Minibinder design against a Flavobacterium GNAT family N-acetyltransferase

Target sequence: MNMNKIDLVTIVPFSQEYKTAIKTLNEEWLQLHFKIEAEDERVLSDPKKHIIDQGGHIYYAFLENQIVGTVSLIKVNDNAYELSKMAVSSKYQGYGIGKKLLEHVIKEAQAIKIDKLLLYSNRKLKSALHLYYQHGFIEVPLGATNYERADIKMERNMK

Starting binder sequence: NLVEEIREEMIEELLKYIKKNGADDKGIKKAGKQVRKEFKKKYKNAPEEVKELVEELLEDIVEEFLVFGPFFN

Folding the sequences together gives this model.
Amino acid sequence: MNMNKIDLVTIVPFSQEYKTAIKTLNEEWLQLHFKIEAEDERVLSDPKKHIIDQGGHIYYAFLENQIVGTVSLIKVNDNAYELSKMAVSSKYQGYGIGKKLLEHVIKEAQAIKIDKLLLYSNRKLKSALHLYYQHGFIEVPLGATNYERADIKMERNMK
Amino acid sequence: NLVEEIREEMIEELLKYIKKNGADDKGIKKAGKQVRKEFKKKYKNAPEEVKELVEELLEDIVEEFLVFGPFFN
């Protein structure tokens, strides 16, 4: 690949020093594509409380001494986590950061032996859904959701 | 650095059109066509290697916006 900057991207776990980055990045993404919903405000206002302290994980992508992307694993139960709060800075699109974050979070879920990885999406996002299918996600019944914007649920078997 | 300069300009122009067209797949694909037309005109007299780079870079960036730009949650 002729994109040498992707080799300079590092992915690191959450630290309190960067606790606001997940909010900033996700709000930029939401303002571009959707609306900020009450559940977004709840989770993003205190990600340590609502993600880390609940047994989840937050990962950041760094480039040029900046956090340029993020993705989270939110604990659903002892055997299932939700892939959530993925965002890449608009300025840094085209460097492969989103793919690197997705691959990283799937690898992390495999390493901690999660049984299922869930996600929620919207059927309008056909290219994103295609990528999820390519990574082993399949559509499942939607059920209850905390987000009005969600109209499809997908699962990946991690075993 | 020429690659990085072209990329930054492409991303800036794509974002302008995406904000105007909408951020769903249809709006992003339309933005890609609009930027392709502008950049083909801008680089019409460039060496063939540069024209190929411009086209490849645009395809990669549009794919990233289609897949990762509208990420959910």
């Amino acid at each position: 690949m002729n994109m040498n900057k992707i080799d300079l991207v590092t992915i690191v776990p959450f630290s309190q020093e960067y606790k606001t980055a997940i909010k900033t990045l996700n709000e930029e993404w939401l303002q571009l594509h959707f609306k900020i919903e009450a559940e977004d405000e709840r989770v993003l206002s205190d990600p340590k409380k609502h993600i880390i302290d609940q047994g989840g994980h937050i990962y950041y992508a760094f480039l040029e001494n900046q956090i340029v992307g993020t993705v989270s694993l939110i604990k659903v139960n002892d055997n299932a986590y939700e892939l959530s709060k993925m965002a890449v800075s608009s300025k840094y699109q085209g460097y492969g950061i989103g793919k690197k974050l997705l691959e990283h979070v799937i690898k992390e879920a495999q390493a901690i032996k999660i049984d299922k990885l869930l996600l929620y999406s919207n059927r309008k996002l056909k290219s994103a859904l295609h990528l999820y299918y390519q990574h082993g996600f399949i559509e499942v019944p939607l059920g209850a959701t905390n987000y009005e914007r969600a109209d499809i649920k997908m699962e990946r078997n991690m075993k | 650095n020429l690659v990085e300069e072209i990329r930054e300009e492409m991303i800036e122009e794509l974002l302008k059109y995406i904000k105007k067209n909408g951020a769903d797949d249809k709006g992003i694909k339309k933005a890609g066509k609009q930027v392709r037309k502008e950049f083909k005109k801008k680089y019409k007299n460039a060496p063939e290697e540069v024209k190929e780079l411009v086209e490849e870079l645009l395809e990669d960036i549009v794919e990233e916006f289609l897949v990762f730009g509208p990420f959910f949650n």

All structures and effects described here come from computation, not from experiment.

The first step, E64R + F72N + N73T, lowers predicted affinity. The binder's Glu64 originally hydrogen-bonds to the backbone of target Gly94 and Gly96, while its tail residues Phe72 and Asn73 lie against target Phe34, Tyr120 and Lys85. The variant cannot be placed reliably. Charge reversal and loss of an aromatic ring are both plausible causes.

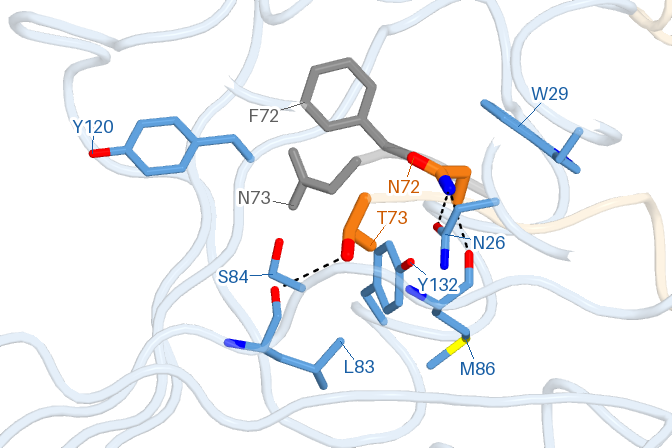
F72N and N73T near target Trp29, Met86 and Tyr120, with old side chains gray, new ones orange and target residues blue. Here and below, any dashes link polar atoms that lie close in one sampled model; the text follows the consensus of the predictions, so the two can differ.

E4Q + I11T + F68L leaves predicted affinity about the same. Binder residue 4 trades a salt bridge with target Lys5 for a hydrogen bond to Tyr95, and residue 11 stays beside target Ser90. Binder Leu68 keeps the contact with target Gly98 but exchanges Lys99, Leu102 and Leu131 for Trp29, Met86 and Val88, which may compensate.

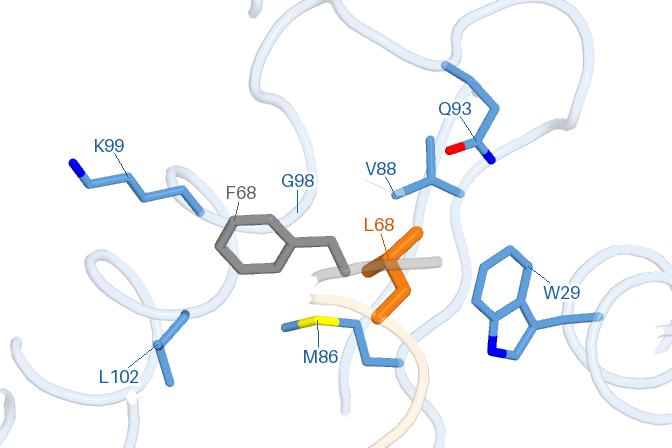
F68L with target Trp29, Met86, Val88 and Gly98.

With G69F, the modelled interaction is essentially unchanged. In the binder's tail, Gly69 makes backbone hydrogen bonds to target Trp29 and His33. Phenylalanine keeps the first and rests against both residues, Ser90 and Gln93. There is evidently room for a ring, but no net gain.

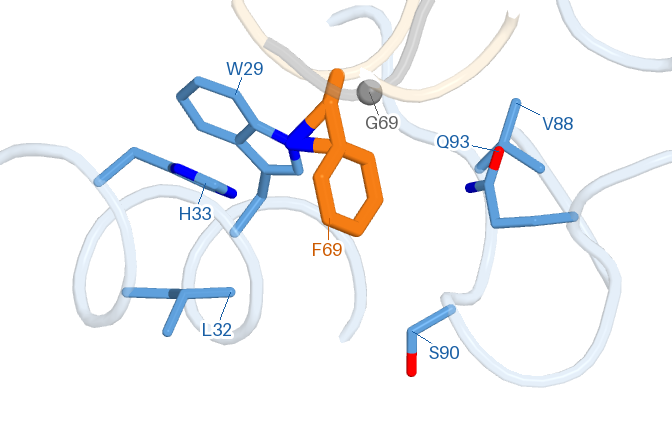
G69F with target Trp29, His33, Ser90 and Gln93.

The R7K + F65Y + L66I variant is expected to be a weaker binder. Before the change, binder Arg7 in helix 1 leans on target Tyr95, while in helix 3 Phe65 meets target Gln93 and Leu66 grazes Ser127. The substitutions are conservative, yet no dependable pose emerges, and the contacts do not say why.

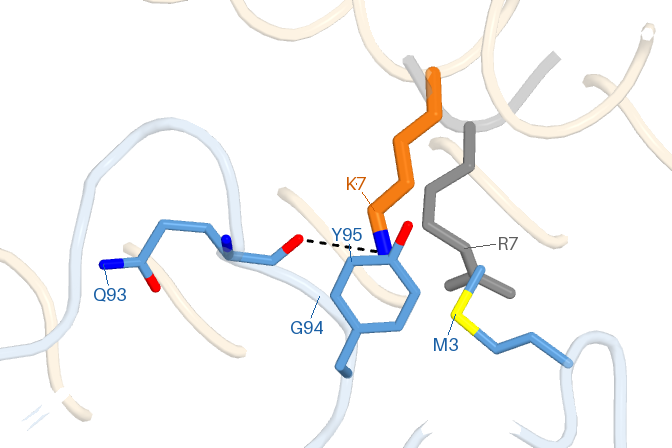
R7K with target Gln93, Gly94 and Tyr95.

Predicted affinity falls with E64F + L66V + P70A, and the binder's position becomes uncertain. Phenylalanine cannot reproduce the hydrogen bonds from binder Glu64 to the target's glycine-rich loop. However, binder Pro70, which lay against target His33 and Leu125, is replaced too, so the cause is not isolated.

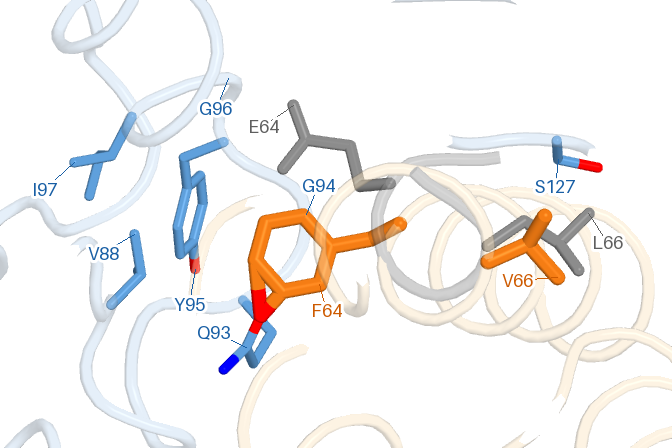
E64F and L66V with target Gly94, Gly96 and Ser127.

E64I alone makes the design far less likely to bind, by the model, and leaves no credible pose. This isolates binder position 64. Its carboxylate probably accepts hydrogen bonds from the backbone NH groups of target Gly94 and Gly96, which a hydrocarbon cannot do. That would also fit the arginine and phenylalanine variants.

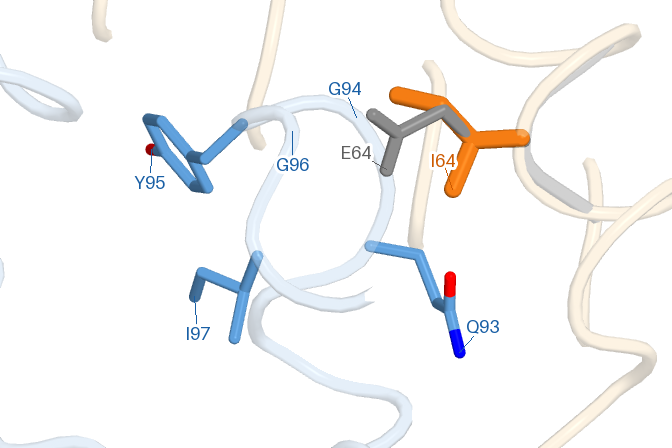
E64I laid onto the earlier design's pose, with target Gly94, Tyr95 and Gly96.

For A23Y + D25N + V67S, the modelled interaction gets weaker, with no well-defined arrangement. Binder Ala23 had touched target His33, Asp25 in helix 2 had hydrogen-bonded to target Ser127, and Val67 had covered target Ser127 and Leu131. Added bulk, lost charge or lost hydrophobic surface could each contribute.

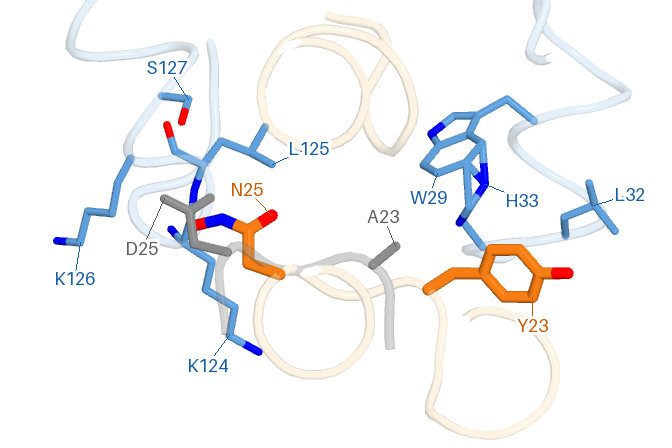
D25N and A23Y with target His33, Lys126 and Ser127.

Predicted affinity increases with E8L + G32A + E64D, which becomes the best design so far. Binder Leu8 gains a contact with target Lys91, while binder residue 32 still has no lasting target contact. Binder Asp64 hydrogen-bonds to the backbone of target Tyr95 as well as Gly94 and Gly96. The shorter acid may fit this loop better, though it is not tested alone.

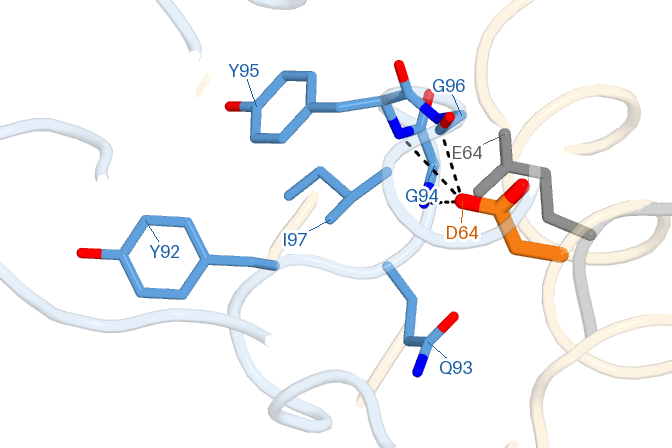
E64D with target Gly94, Tyr95 and Gly96.

After I61V, predicted affinity falls sharply. Binder Ile61 in helix 3 sits against target Gln93, whereas valine only brushes Gly94. The pose shifts, and binder Glu4 and Arg7 lose hydrogen bonds to target Tyr95, Lys91 and Gln93. The missing methyl group seems to help seat the binder on this loop.

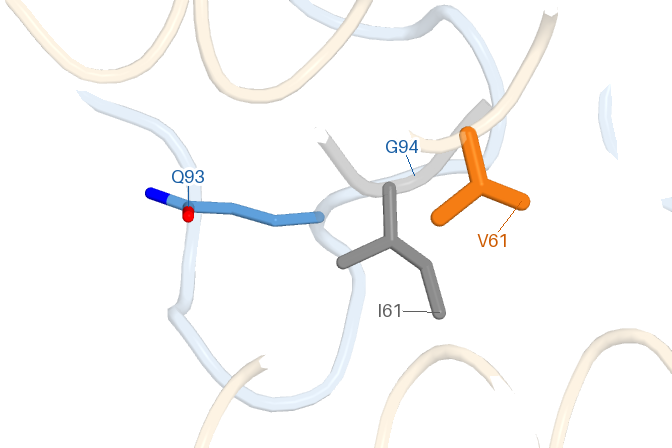
I61V with target Gln93 and Gly94.

F68M makes little difference to predicted affinity. Binder Met68 stays on target Gly98 but swaps Lys99 and Leu131 for Met86, Ala87 and Val88. As with leucine earlier, a nonaromatic hydrophobic side chain appears to find equivalent packing.

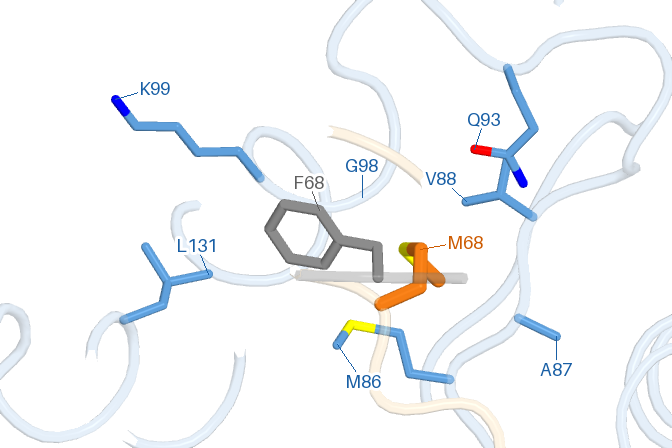
F68M with target Met86, Val88, Gly98 and Leu131.

With D60N + F65M + F72Q, the modelled interaction gets stronger, and this is now the best design so far. Binder residue 60 remains on target Gly94, and binder Met65 reaches target Trp29 in addition to Gln93. Binder residue 72 gives up packing on target Trp29 and Leu30 for a hydrogen bond to Tyr132. The gain belongs to the set as a whole.

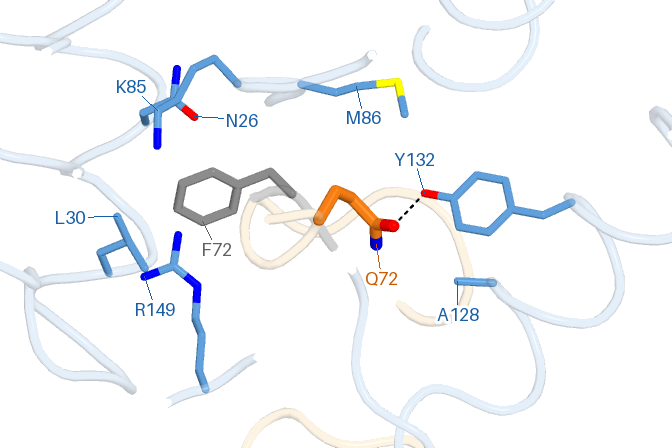
F72Q with target Leu30, Met86 and Tyr132.

I11S + A23E + D64T is expected to be a much weaker binder, and the model finds no reliable placement. Binder Ile11 and Ala23 had rested on target Lys91 and His33. Losing the binder's Asp64 carboxylate from the target's Gly94 to Gly96 backbone is a likely contributor, as in the other variants without an acid here.

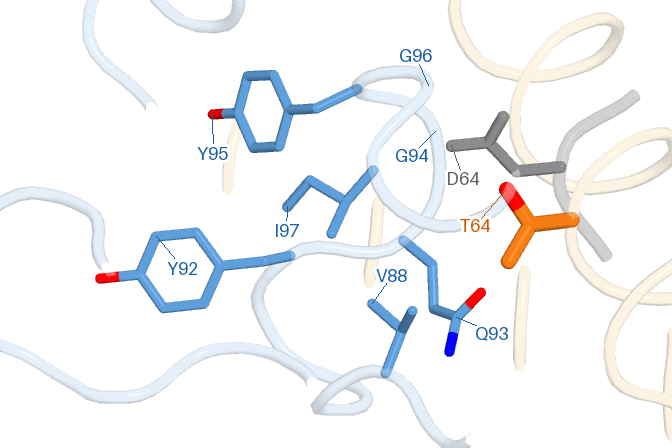
D64T with target Gly94, Tyr95 and Gly96.

Predicted affinity decreases with R7S + I61M + F71Y. Binder Arg7 had hydrogen-bonded to target Lys91, Gln93 and Tyr95, whereas the short serine holds no steady contact. Binder residue 61 loses target Gly94, and residue 71 loses target Phe34 and Arg149, keeping Leu125. Any of these losses may matter.

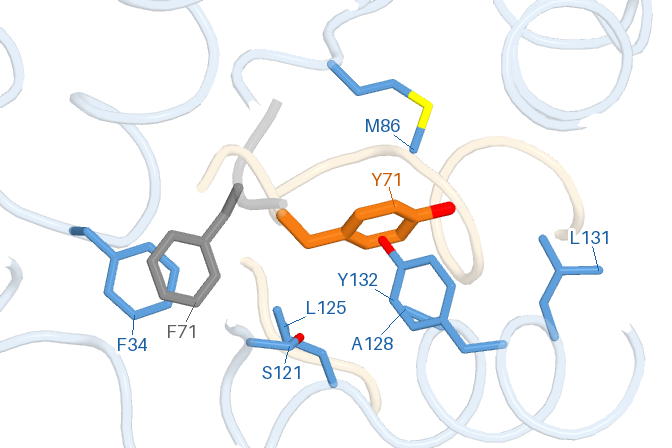
F71Y with target Phe34, Leu125 and Tyr132.

By the model, K19S + D24Q + D25H is far less likely to bind. Binder Asp25 had hydrogen-bonded to the backbone of target Lys126 and Ser127 and to the serine hydroxyl, while histidine merely lies against Lys126. Binder Gln24 loosens from target Lys124, and residue 19 is marginal before and after. Together with the Asn25 variant, this suggests that a carboxylate suits the start of this target helix.

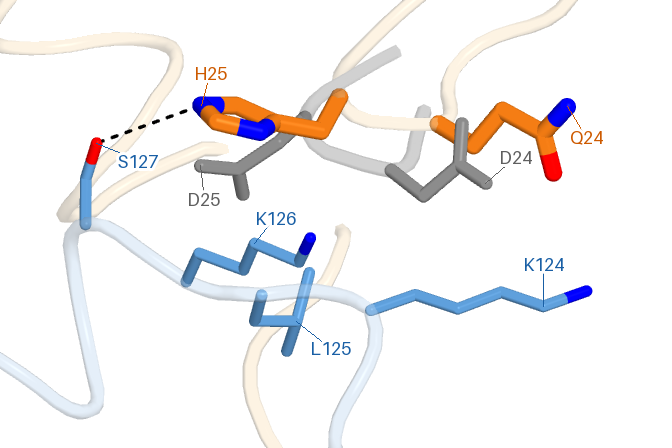
D25H and D24Q with target Lys124, Lys126 and Ser127.

Predicted affinity holds steady with Q72L. Binder residue 72 loses its hydrogen bond to target Tyr132 and only skims Lys85, Tyr120 and Arg149, while binder Asn73 gains a backbone hydrogen bond to target Ser84. The Tyr132 bond therefore seems dispensable.

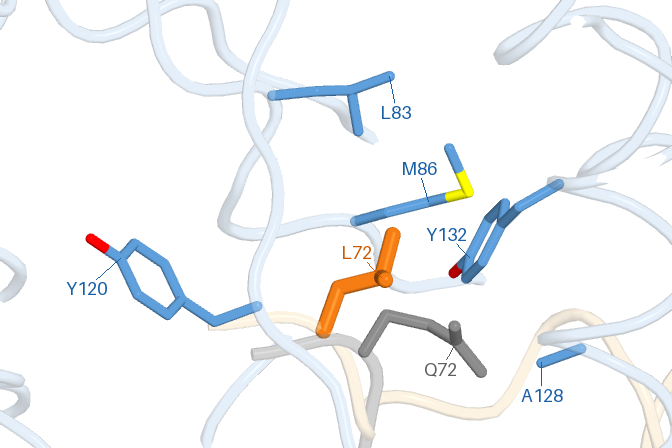
Q72L with target Met86, Tyr120 and Tyr132.

The modelled interaction gets weaker with P70E. Binder Pro70 just reaches target Trp29, and glutamate packs more fully, on Trp29 and Leu125. However, binder Leu15 and Met65 lose target Trp29, and binder Asp25 loses its bond to target Lys126. Proline may hold the tail in shape, or a charge may sit poorly among these hydrophobic groups.

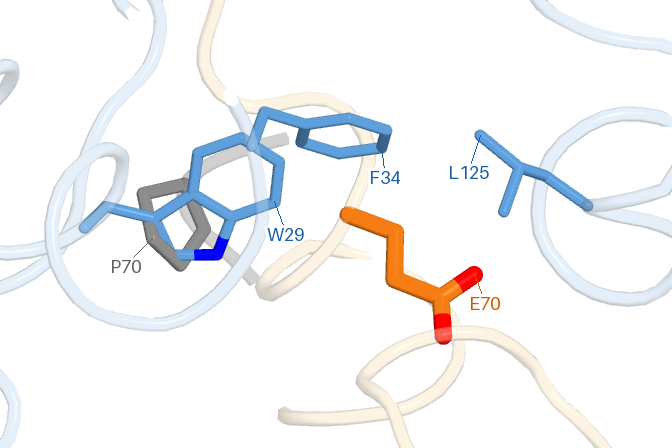
P70E with target Trp29, Phe34 and Leu125, the old binder laid onto the new pose.

With V67F, predicted affinity rises, giving a new best design so far. Binder residue 67, near the end of helix 3, touches target Ser127 and Leu131 both before and after. The larger ring probably covers this patch more completely, consistent with the poorer result of the variant containing Ser67. Binder Asn73 also gains a backbone hydrogen bond to target Ser84.

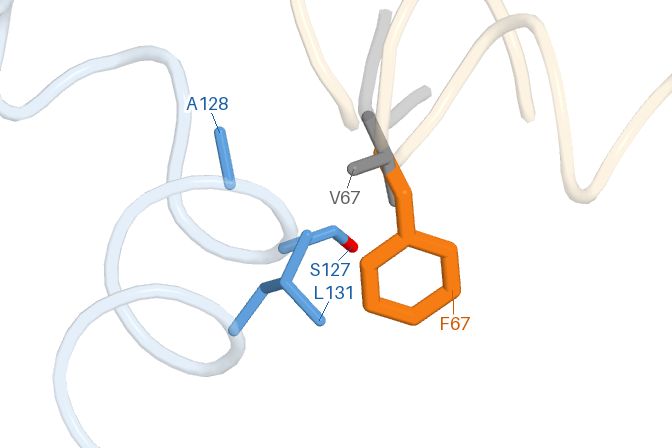
V67F with target Ser127, Ala128 and Leu131.

K19T + A23S + N73Q lowers predicted affinity. Binder Thr19 draws back from target Leu32, although binder Ser23 adds hydrogen bonds to Leu32 and His33. Binder Asn73 had made backbone hydrogen bonds to target Ser84 and Tyr120. The longer glutamine loses them, bonding to Glu82 and still to Arg149. Lost pairing with the target's strands may outweigh the new bonds.

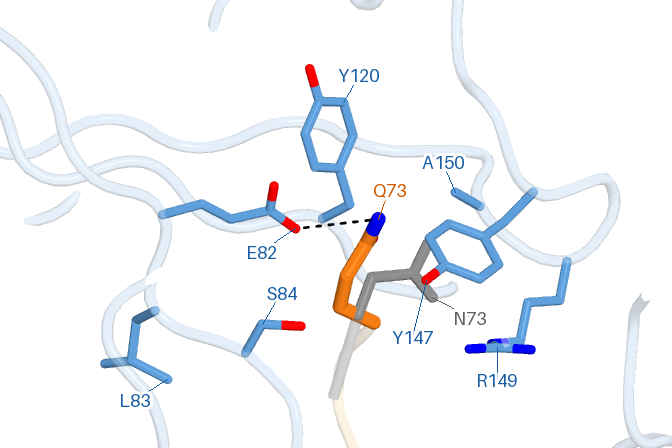
N73Q with target Glu82, Ser84, Tyr120 and Arg149.

The best design overall carries E8L + G32A + D60N + E64D + F65M + V67F + F72Q. It has a confidently modelled interface and is expected to be a much stronger binder than the start.

Final binder sequence: NLVEEIRLEMIEELLKYIKKNGADDKGIKKAAKQVRKEFKKKYKNAPEEVKELVEELLENIVEDMLFFGPFQN

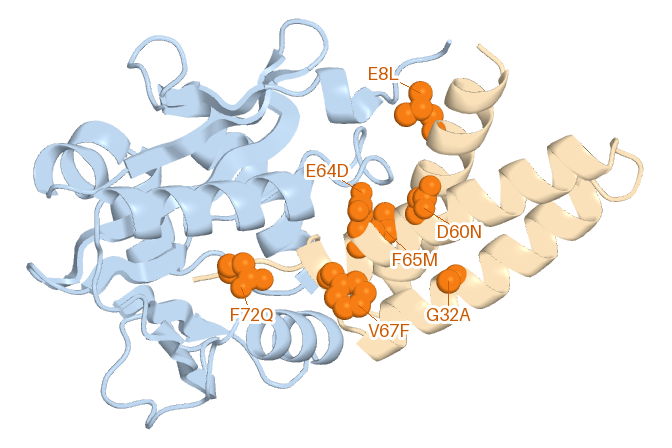
The final complex, with the target pale blue, the binder pale orange and side chains that differ from the start as orange spheres.

Against this target, the predictions most clearly favor an acid at binder position 64, facing the backbone of target Gly94 to Gly96, and isoleucine at binder position 61, against target Gln93 and Gly94. They also favor phenylalanine at binder position 67, over target Ser127 and Leu131, and proline at 70. Binder position 68 accepts phenylalanine, methionine or leucine, and position 72 accepts glutamine or leucine.

Evidence from combined substitutions supports keeping binder Asp25 at target Lys126 and Ser127, binder Arg7 along the target loop from Lys91 to Tyr95, and binder Asn73 against target Ser84 and Tyr120. The predictions argue against removing either acid, shortening binder Ile61 or putting glutamate at binder position 70. Extra contacts alone, as with G69F and P70E, do not ensure higher predicted affinity.